Client: The target is a PAP2 family phosphatase protein from Streptomyces: MSALRSIKWPYAVIAVLAVAAASYGVLRPQLPAAFAFTQQKKPGATARVKQSPPPTLFTDAAIADLGRQVAAQHKKADDLFAHWKAQHGTTRDDKAFAAWAAQQVPAPPSAKTRTAELHQVQQLAKTRTAAGKKAATWLELYGKQDIWKLYLHDQRELIPAAQGKTEKAQLKSALTLAKTISDQLAARDKQPAPFVLDPTLRPDKHLKPGAKGPYSYPSRHAARAAAAVTVLSSFVPHRAQDYEWMQDEVVYSRVYMAGHVPSDILAGTLLGDLIGDYERAVSGS

The starting minibinder is: MKDKIRFSFEDFSSELYDLRITDYTLSENKYPDGDYYDYTIESDNYVVSFFAYRNADGSFDDGRVKHAIIRRRGGSTFFPPDAIVEELE

Computed backbone of the complex, before any changes:
Amino acid sequence: MSALRSIKWPYAVIAVLAVAAASYGVLRPQLPAAFAFTQQKKPGATARVKQSPPPTLFTDAAIADLGRQVAAQHKKADDLFAHWKAQHGTTRDDKAFAAWAAQQVPAPPSAKTRTAELHQVQQLAKTRTAAGKKAATWLELYGKQDIWKLYLHDQRELIPAAQGKTEKAQLKSALTLAKTISDQLAARDKQPAPFVLDPTLRPDKHLKPGAKGPYSYPSRHAARAAAAVTVLSSFVPHRAQDYEWMQDEVVYSRVYMAGHVPSDILAGTLLGDLIGDYERAVSGS
Amino acid sequence: MKDKIRFSFEDFSSELYDLRITDYTLSENKYPDGDYYDYTIESDNYVVSFFAYRNADGSFDDGRVKHAIIRRRGGSTFFPPDAIVEELE
């Protein structure tokens, strides 16, 4: 493999196909398919994390309190899911499950409780550091889906391809259910995020006067993290504490940057735990 | 008796690291679908998970381990696809 071939392989193909128009970088209704295909390719989750490695994240001491509250949701979810399983067995029915799971998530706490939680978020914001903001920014961006997909990729390289394909489908389903149900609940309950209530908490978020959203209950990051951790821990039980650590980092970062109050995190975690329990039960594979 | 474990790896930014961990516990589980073992190392300062093959003499195969999750208790974390591991006296 010559350096000329490696640097020019896609351009040689594109140059041949696109002699008249390709190199002009314009909006390309007439771009060759190879050139357009190349420009539309996006890196996968492993490549994205690889290109943007994590900074120093939060200390164990910083994340421990919320992490204990998150861990306490597992038993609540297991007890609730036992009722679903008793009535529905292990048959996949995503629509029925999504409707049921949405009913299990508590209504938001009282306005008094949520105001007290806002004060906790405000006090935490006073302790922010440049390093903490950098960590939280990374966790907000790559803690949505990319880190969970990276963990799956690493495990998939060690197992038969058919099993890996099944596990990928499970994780994708878990992350999709978490987003869909949490968005539905957010639209139902309409709880303003902490930085909507106090815009000084996120000066980088330019809100229009009178904005009522975004809505923060339940937390989507928390739901995705809990669902992913439950599913990934079933694949690789001995890595469960690594997955739970990343979950704790992700959810803490949301409170640290005033995207959510603690009750948003706990409701999201409950939802995600239910989704994870469901995916384990129905996958049978 | 080995009482140190050393990891040599390159992170995603191509920086080279040489970590030495003492006073650790080691958990070992056979990976069910292959010849790899799943390891977890815990110490006051680190939690490390990795996949590795062991030789019949108990050593790590060529010292190579796969897909480590290396977490420093203090926030630093690394996800090297490969690392060299050495058990030290």

Consultant: All structures and binding outcomes here are computed predictions, not measurements.

Client: What does F51A do, in the binder's fifth strand?

Consultant: This mutant is predicted to bind better and becomes the incumbent. Phe51 lay against the target's Leu158, Val236 and Arg239, whereas alanine reaches only Leu158. The binder resettles, bringing its Arg73 against target Asp60 and its Thr77 against target Leu57. The bulky ring may have been obstructing a better overall fit.

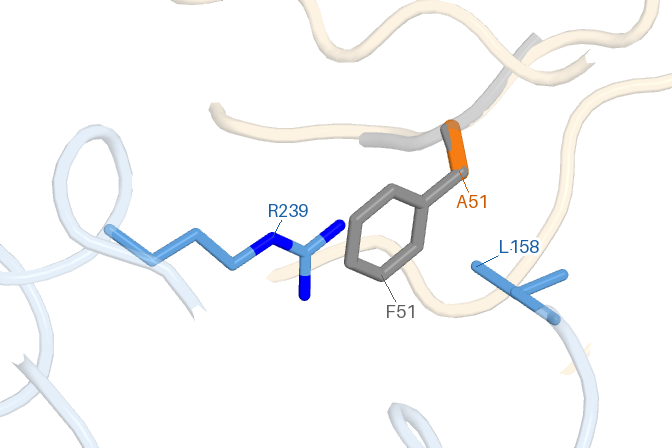
F51A near target Leu158 and Arg239, with the old binder overlaid on the new pose; the old side chain is gray, the new one orange and target residues blue. In every panel, a dashed line is a polar contact in that particular model; the text counts only contacts that most of the models share.

Client: And Y39F, in the fourth strand?

Consultant: Predicted affinity is far lower, so Tyr39 stays. It has no consistent contact with the target, yet the mutant cannot be placed with any confidence. The lost hydroxyl might support the binder's own fold, but the contacts offer no explanation.

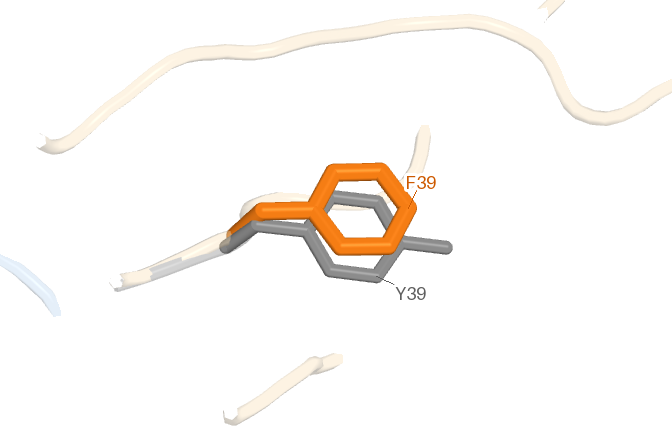
Y39F, with no target residue close enough to draw.

Client: How about V47S together with F79M?

Consultant: The pair is expected to hurt and is dropped. In the fifth strand, Val47 grazed target Gln241 and Asp242, and serine loses that touch. In the loop at 79, methionine meets the same target residues as phenylalanine: Pro54, Ile147 and Tyr151. The binder moves, and its Arg73 loses a backbone hydrogen bond with target Asp60. A flexible chain may fill that hydrophobic patch less well than a ring, but either replacement could be responsible.

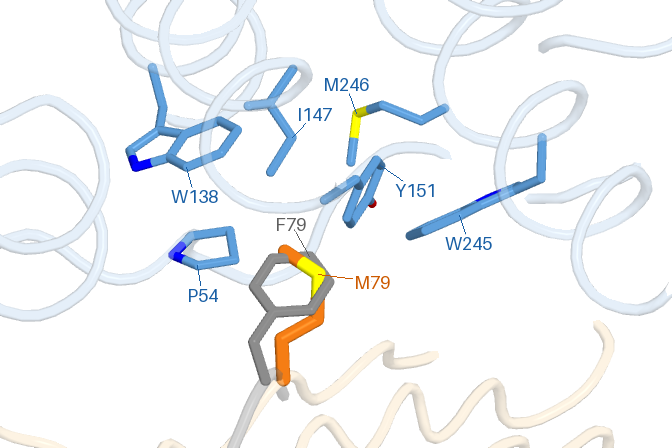
F79M among target Pro54, Trp138, Ile147, Tyr151, Trp245 and Met246.

Client: What about D33G and H67N, both in loops?

Consultant: This mutant is far superior by the score and takes over as the incumbent. Asp33 only brushed target Pro160, and glycine lightly touches Pro160 and Gln163. Asn67 gives up the histidine's hydrogen bonds to target Asp154 and Glu157, but still rests against Asp154 and Leu158 and keeps the backbone hydrogen bond to Arg239.

As the binder repositions, its Pro32 backbone bonds to target Gln163 and its Arg71 forms a salt bridge with target Asp242. A more flexible loop or a smaller residue at 67 could allow this; their effects cannot be separated.

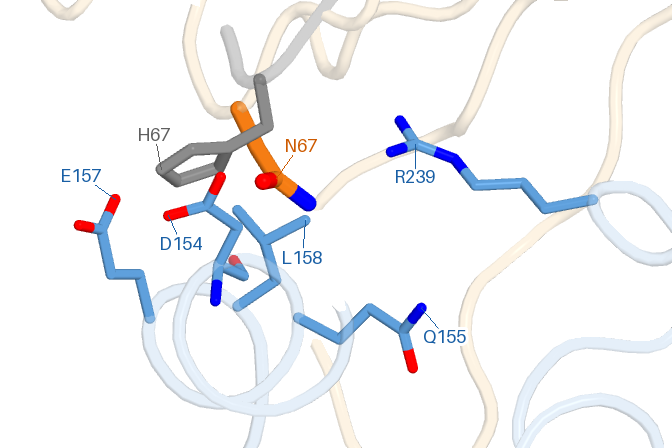
H67N beside target Asp154, Gln155, Glu157, Leu158 and Arg239.

Client: What happens with R71Q, in the seventh strand?

Consultant: It is predicted to bind much worse and is rejected. Arg71 lay against target Trp245, hydrogen-bonded to Gln241 and paired with Asp242. Glutamine keeps only the Trp245 contact, and the binder shifts. Being shorter and neutral, it cannot form a salt bridge, which suggests that reach and positive charge matter here.

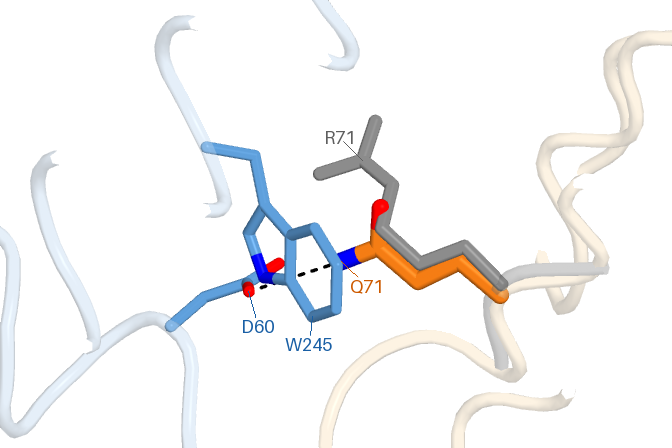
R71Q with target Asp60 and Trp245, the old binder overlaid on the new pose.

Client: Does T40R, in the fourth strand, change things?

Consultant: Predicted affinity is essentially unchanged, and the incumbent stands. Thr40 skimmed target His238 and Gln241, while arginine hydrogen-bonds to Gln241 and makes a salt bridge with Asp242. However, the binder's Arg71 loses its own bridge to Asp242, so the new interaction may simply substitute for an existing one.

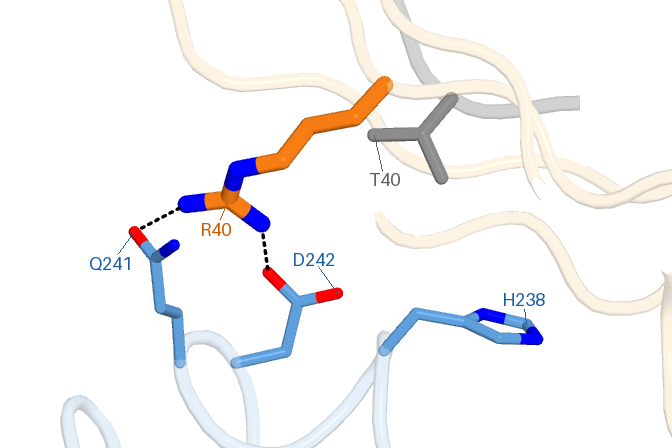
T40R beside target His238, Gln241 and Asp242.

Client: And the loop replacement F12Y?

Consultant: That is inferior by the score, so Phe12 remains. Phenylalanine touched target Lys50 and Gln51; tyrosine retains only Lys50. The binder shifts, and the hydrogen bond between its Pro32 backbone and target Gln163 disappears. The site may have little room for an addition to the ring.

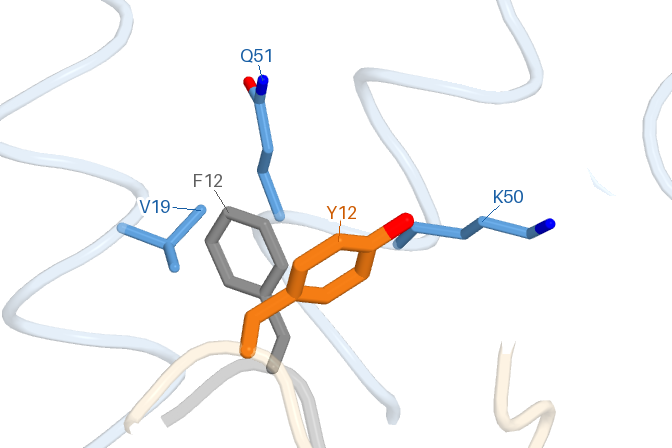
F12Y near target Val19, Lys50 and Gln51, with the old binder overlaid on the new pose.

Client: How do Y36D and R73K fare together?

Consultant: Predicted affinity is lower, and neither loop replacement is kept. Aspartate at 36 still meets target Leu158, but a small charged group is probably a poorer partner for leucine than an aromatic ring. Lys73, like the arginine, makes only glancing contact with target Asp60. The salt bridge from binder Arg71 to target Asp242 also goes. The blame cannot be assigned to one replacement.

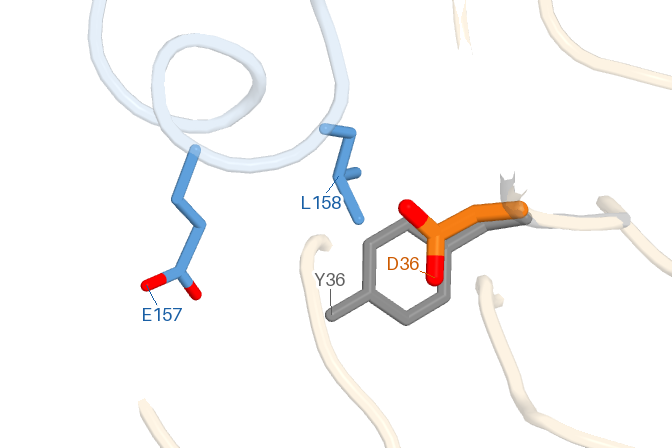
Y36D near target Glu157 and Leu158, with the old binder overlaid on the new pose.

Client: What of E42F, in the fourth strand?

Consultant: It is expected to hurt, so Glu42 is retained. Glutamate hydrogen-bonded to target Gln241, whereas phenylalanine can only lean against it. Binder Ala51 also loses touch with target Leu158. The glutamine's amide seems better served by a polar partner.

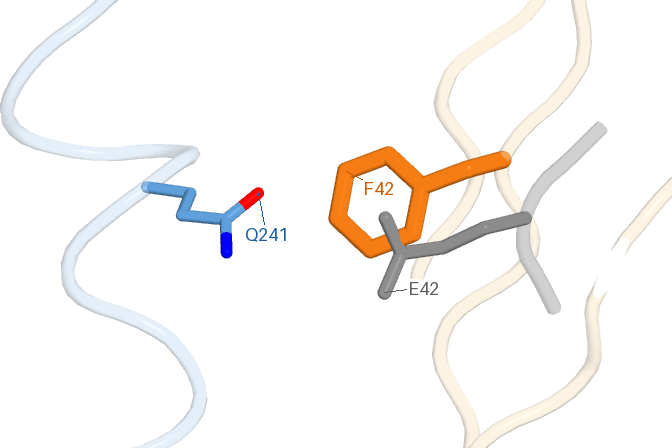
E42F next to target Gln241.

Client: And G34T, in the loop after the third strand?

Consultant: Predicted affinity is higher, making this mutant the incumbent. Glycine hardly reached target Leu158, while threonine sits against both Leu158 and Ile159, plausibly because its methyl group suits their hydrophobic side chains. Nearby, binder Pro32 exchanges its bond to target Gln163 for contact with Val236. Binder Asp38 moves from target His238 to Arg239, and binder Asn29 hydrogen-bonds to His238.

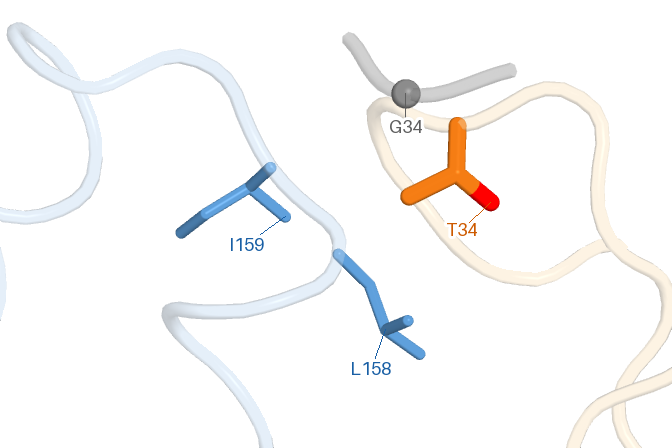
G34T beside target Leu158 and Ile159.

Client: What if E28T, in the third strand, is combined with T40R?

Consultant: The combination is predicted to bind worse and is set aside. Neither glutamate nor threonine at 28 has a lasting contact with the target. Arg40 again engages target Gln241 and Asp242, where Thr40 merely brushed His238. Meanwhile, binder Asn29 loses its hydrogen bond to His238 and binder Pro32 leaves target Val236. This mutant alone cannot show which replacement is costly.

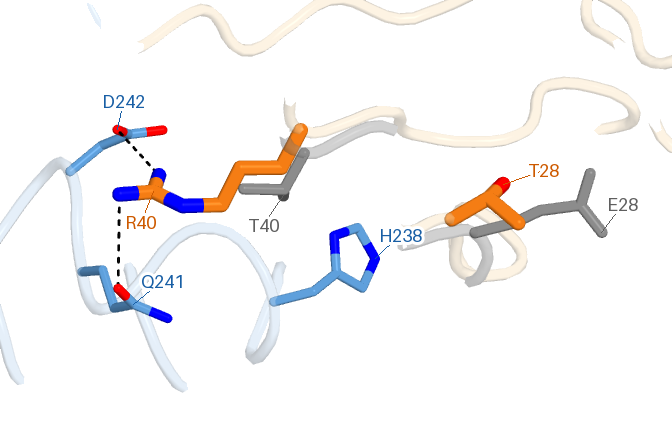
T40R and E28T, with target His238, Gln241 and Asp242.

Client: And E28T by itself?

Consultant: It is far inferior by the score, so Glu28 stays. Position 28 still makes no regular target contact, but binder Arg73 loses its backbone bond to target Asp60, and binder Ser76 its hydrogen bond to target Thr56. The effect appears indirect, and the contacts do not reveal how it arises. Adding Arg40 seems to soften the loss.

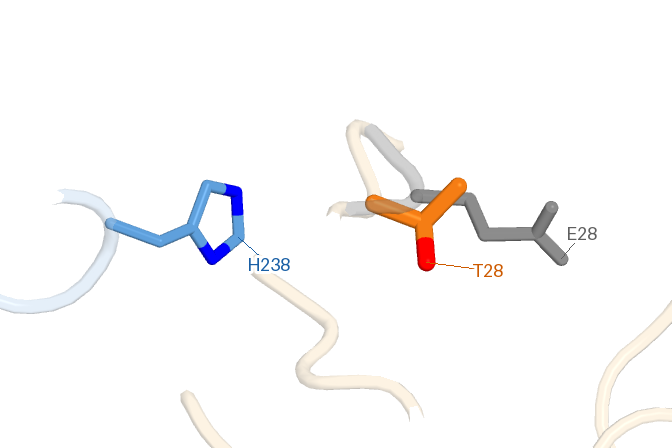
E28T with target His238.

Client: What does F12W do?

Consultant: Tryptophan is expected to hurt a great deal and is not adopted. In the current incumbent, Phe12 nestles among target Val49, Lys50, Pro53 and Leu150. Trp12 keeps only Lys50 and Pro53, and the binder is displaced. Together with the tyrosine result, this suggests a site that fits phenylalanine and resists larger rings.

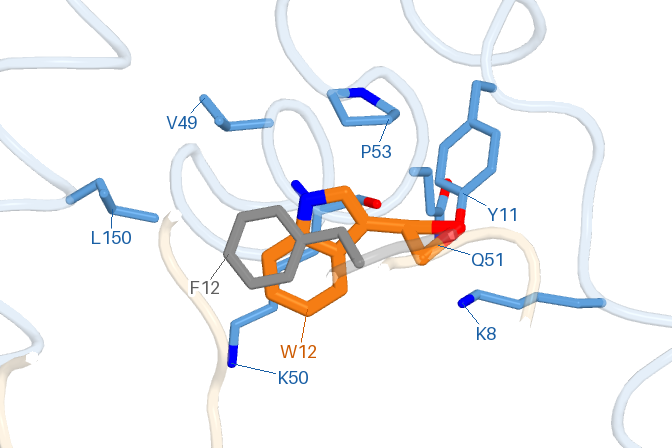
F12W with target Lys8, Tyr11, Val49, Lys50, Gln51, Pro53 and Leu150.

Client: How does T40R alone do, now that Thr34 is present?

Consultant: Here it is predicted to bind worse, and Thr40 is kept. Arginine once more trades a faint touch on target His238 for bonds to Gln241 and Asp242. But binder Thr34 loses target Ile159, Pro32 loses target Val236, and Asn29 loses its bond to target His238. Those contacts all arrived with G34T, which may be why a previously neutral replacement now carries a cost.

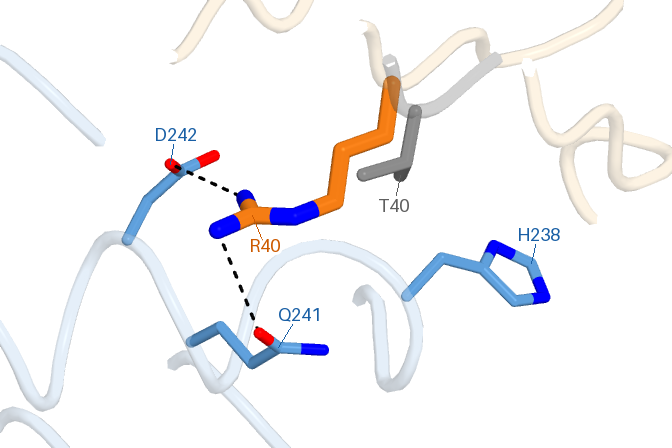
T40R with target His238, Gln241 and Asp242.

Client: And R54L, in a binder loop?

Consultant: Predicted affinity is much lower, so the incumbent holds. Neither arginine nor leucine makes a stable target contact there. Still, the binder moves, breaking the backbone hydrogen bonds from its Arg73 to target Asp60 and its Gly75 to target Leu57. Arg54 may help maintain the binder's shape, though the contacts leave the cause open.

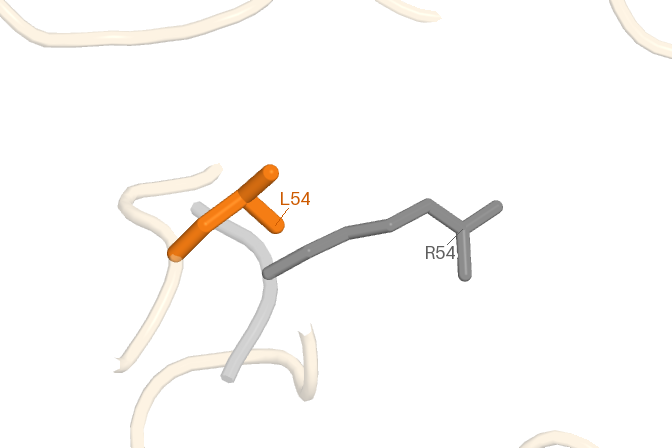
R54L, with no target residue near enough to show.

Client: Which design comes out best overall?

Consultant: The one carrying F51A, D33G, H67N and G34T. It is predicted to bind far better than the start, with a confidently modelled interface.

Its sequence is: MKDKIRFSFEDFSSELYDLRITDYTLSENKYPGTDYYDYTIESDNYVVSFAAYRNADGSFDDGRVKNAIIRRRGGSTFFPPDAIVEELE

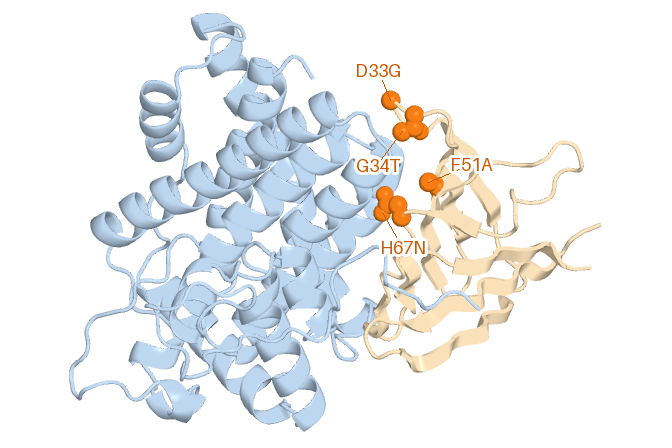
The whole final complex, with the target pale blue, the binder pale orange and side chains that differ from the start as orange spheres.

Client: So what does this target want from a binder?

Consultant: The predictions favor well-fitted nonpolar contacts. Binder Phe12 suits the site at target Val49, Lys50, Pro53 and Leu150, while Phe79 covers target Pro54, Ile147, Leu150 and Tyr151. Binder Tyr31, Thr34 and Tyr36 gather around target Leu158, with the threonine also reaching Ile159. Small alanine is preferred to phenylalanine at binder position 51, and Gly33 and Asn67 are favored as a pair.

On the polar side, they favor a long, positive side chain at 71: in the final model, binder Arg71 lies against target Trp245 and, like Arg73, pairs with target Asp60. Binder Asn29, Asp38 and Ser49 engage target His238, Arg239 and Asp242 respectively, and position 42 prefers glutamate to phenylalanine. Backbone hydrogen bonds from binder Arg73 and Gly75 hold the target's loop at Asp60 and Leu57.

The predictions argue against larger rings at 12, neutral glutamine at 71 and an extra arginine at 40, whose new salt bridge brings no net gain. They also favor leaving binder Glu28, Tyr39 and Arg54 alone: none consistently touches the target, yet each replacement there sharply lowers predicted affinity when made by itself.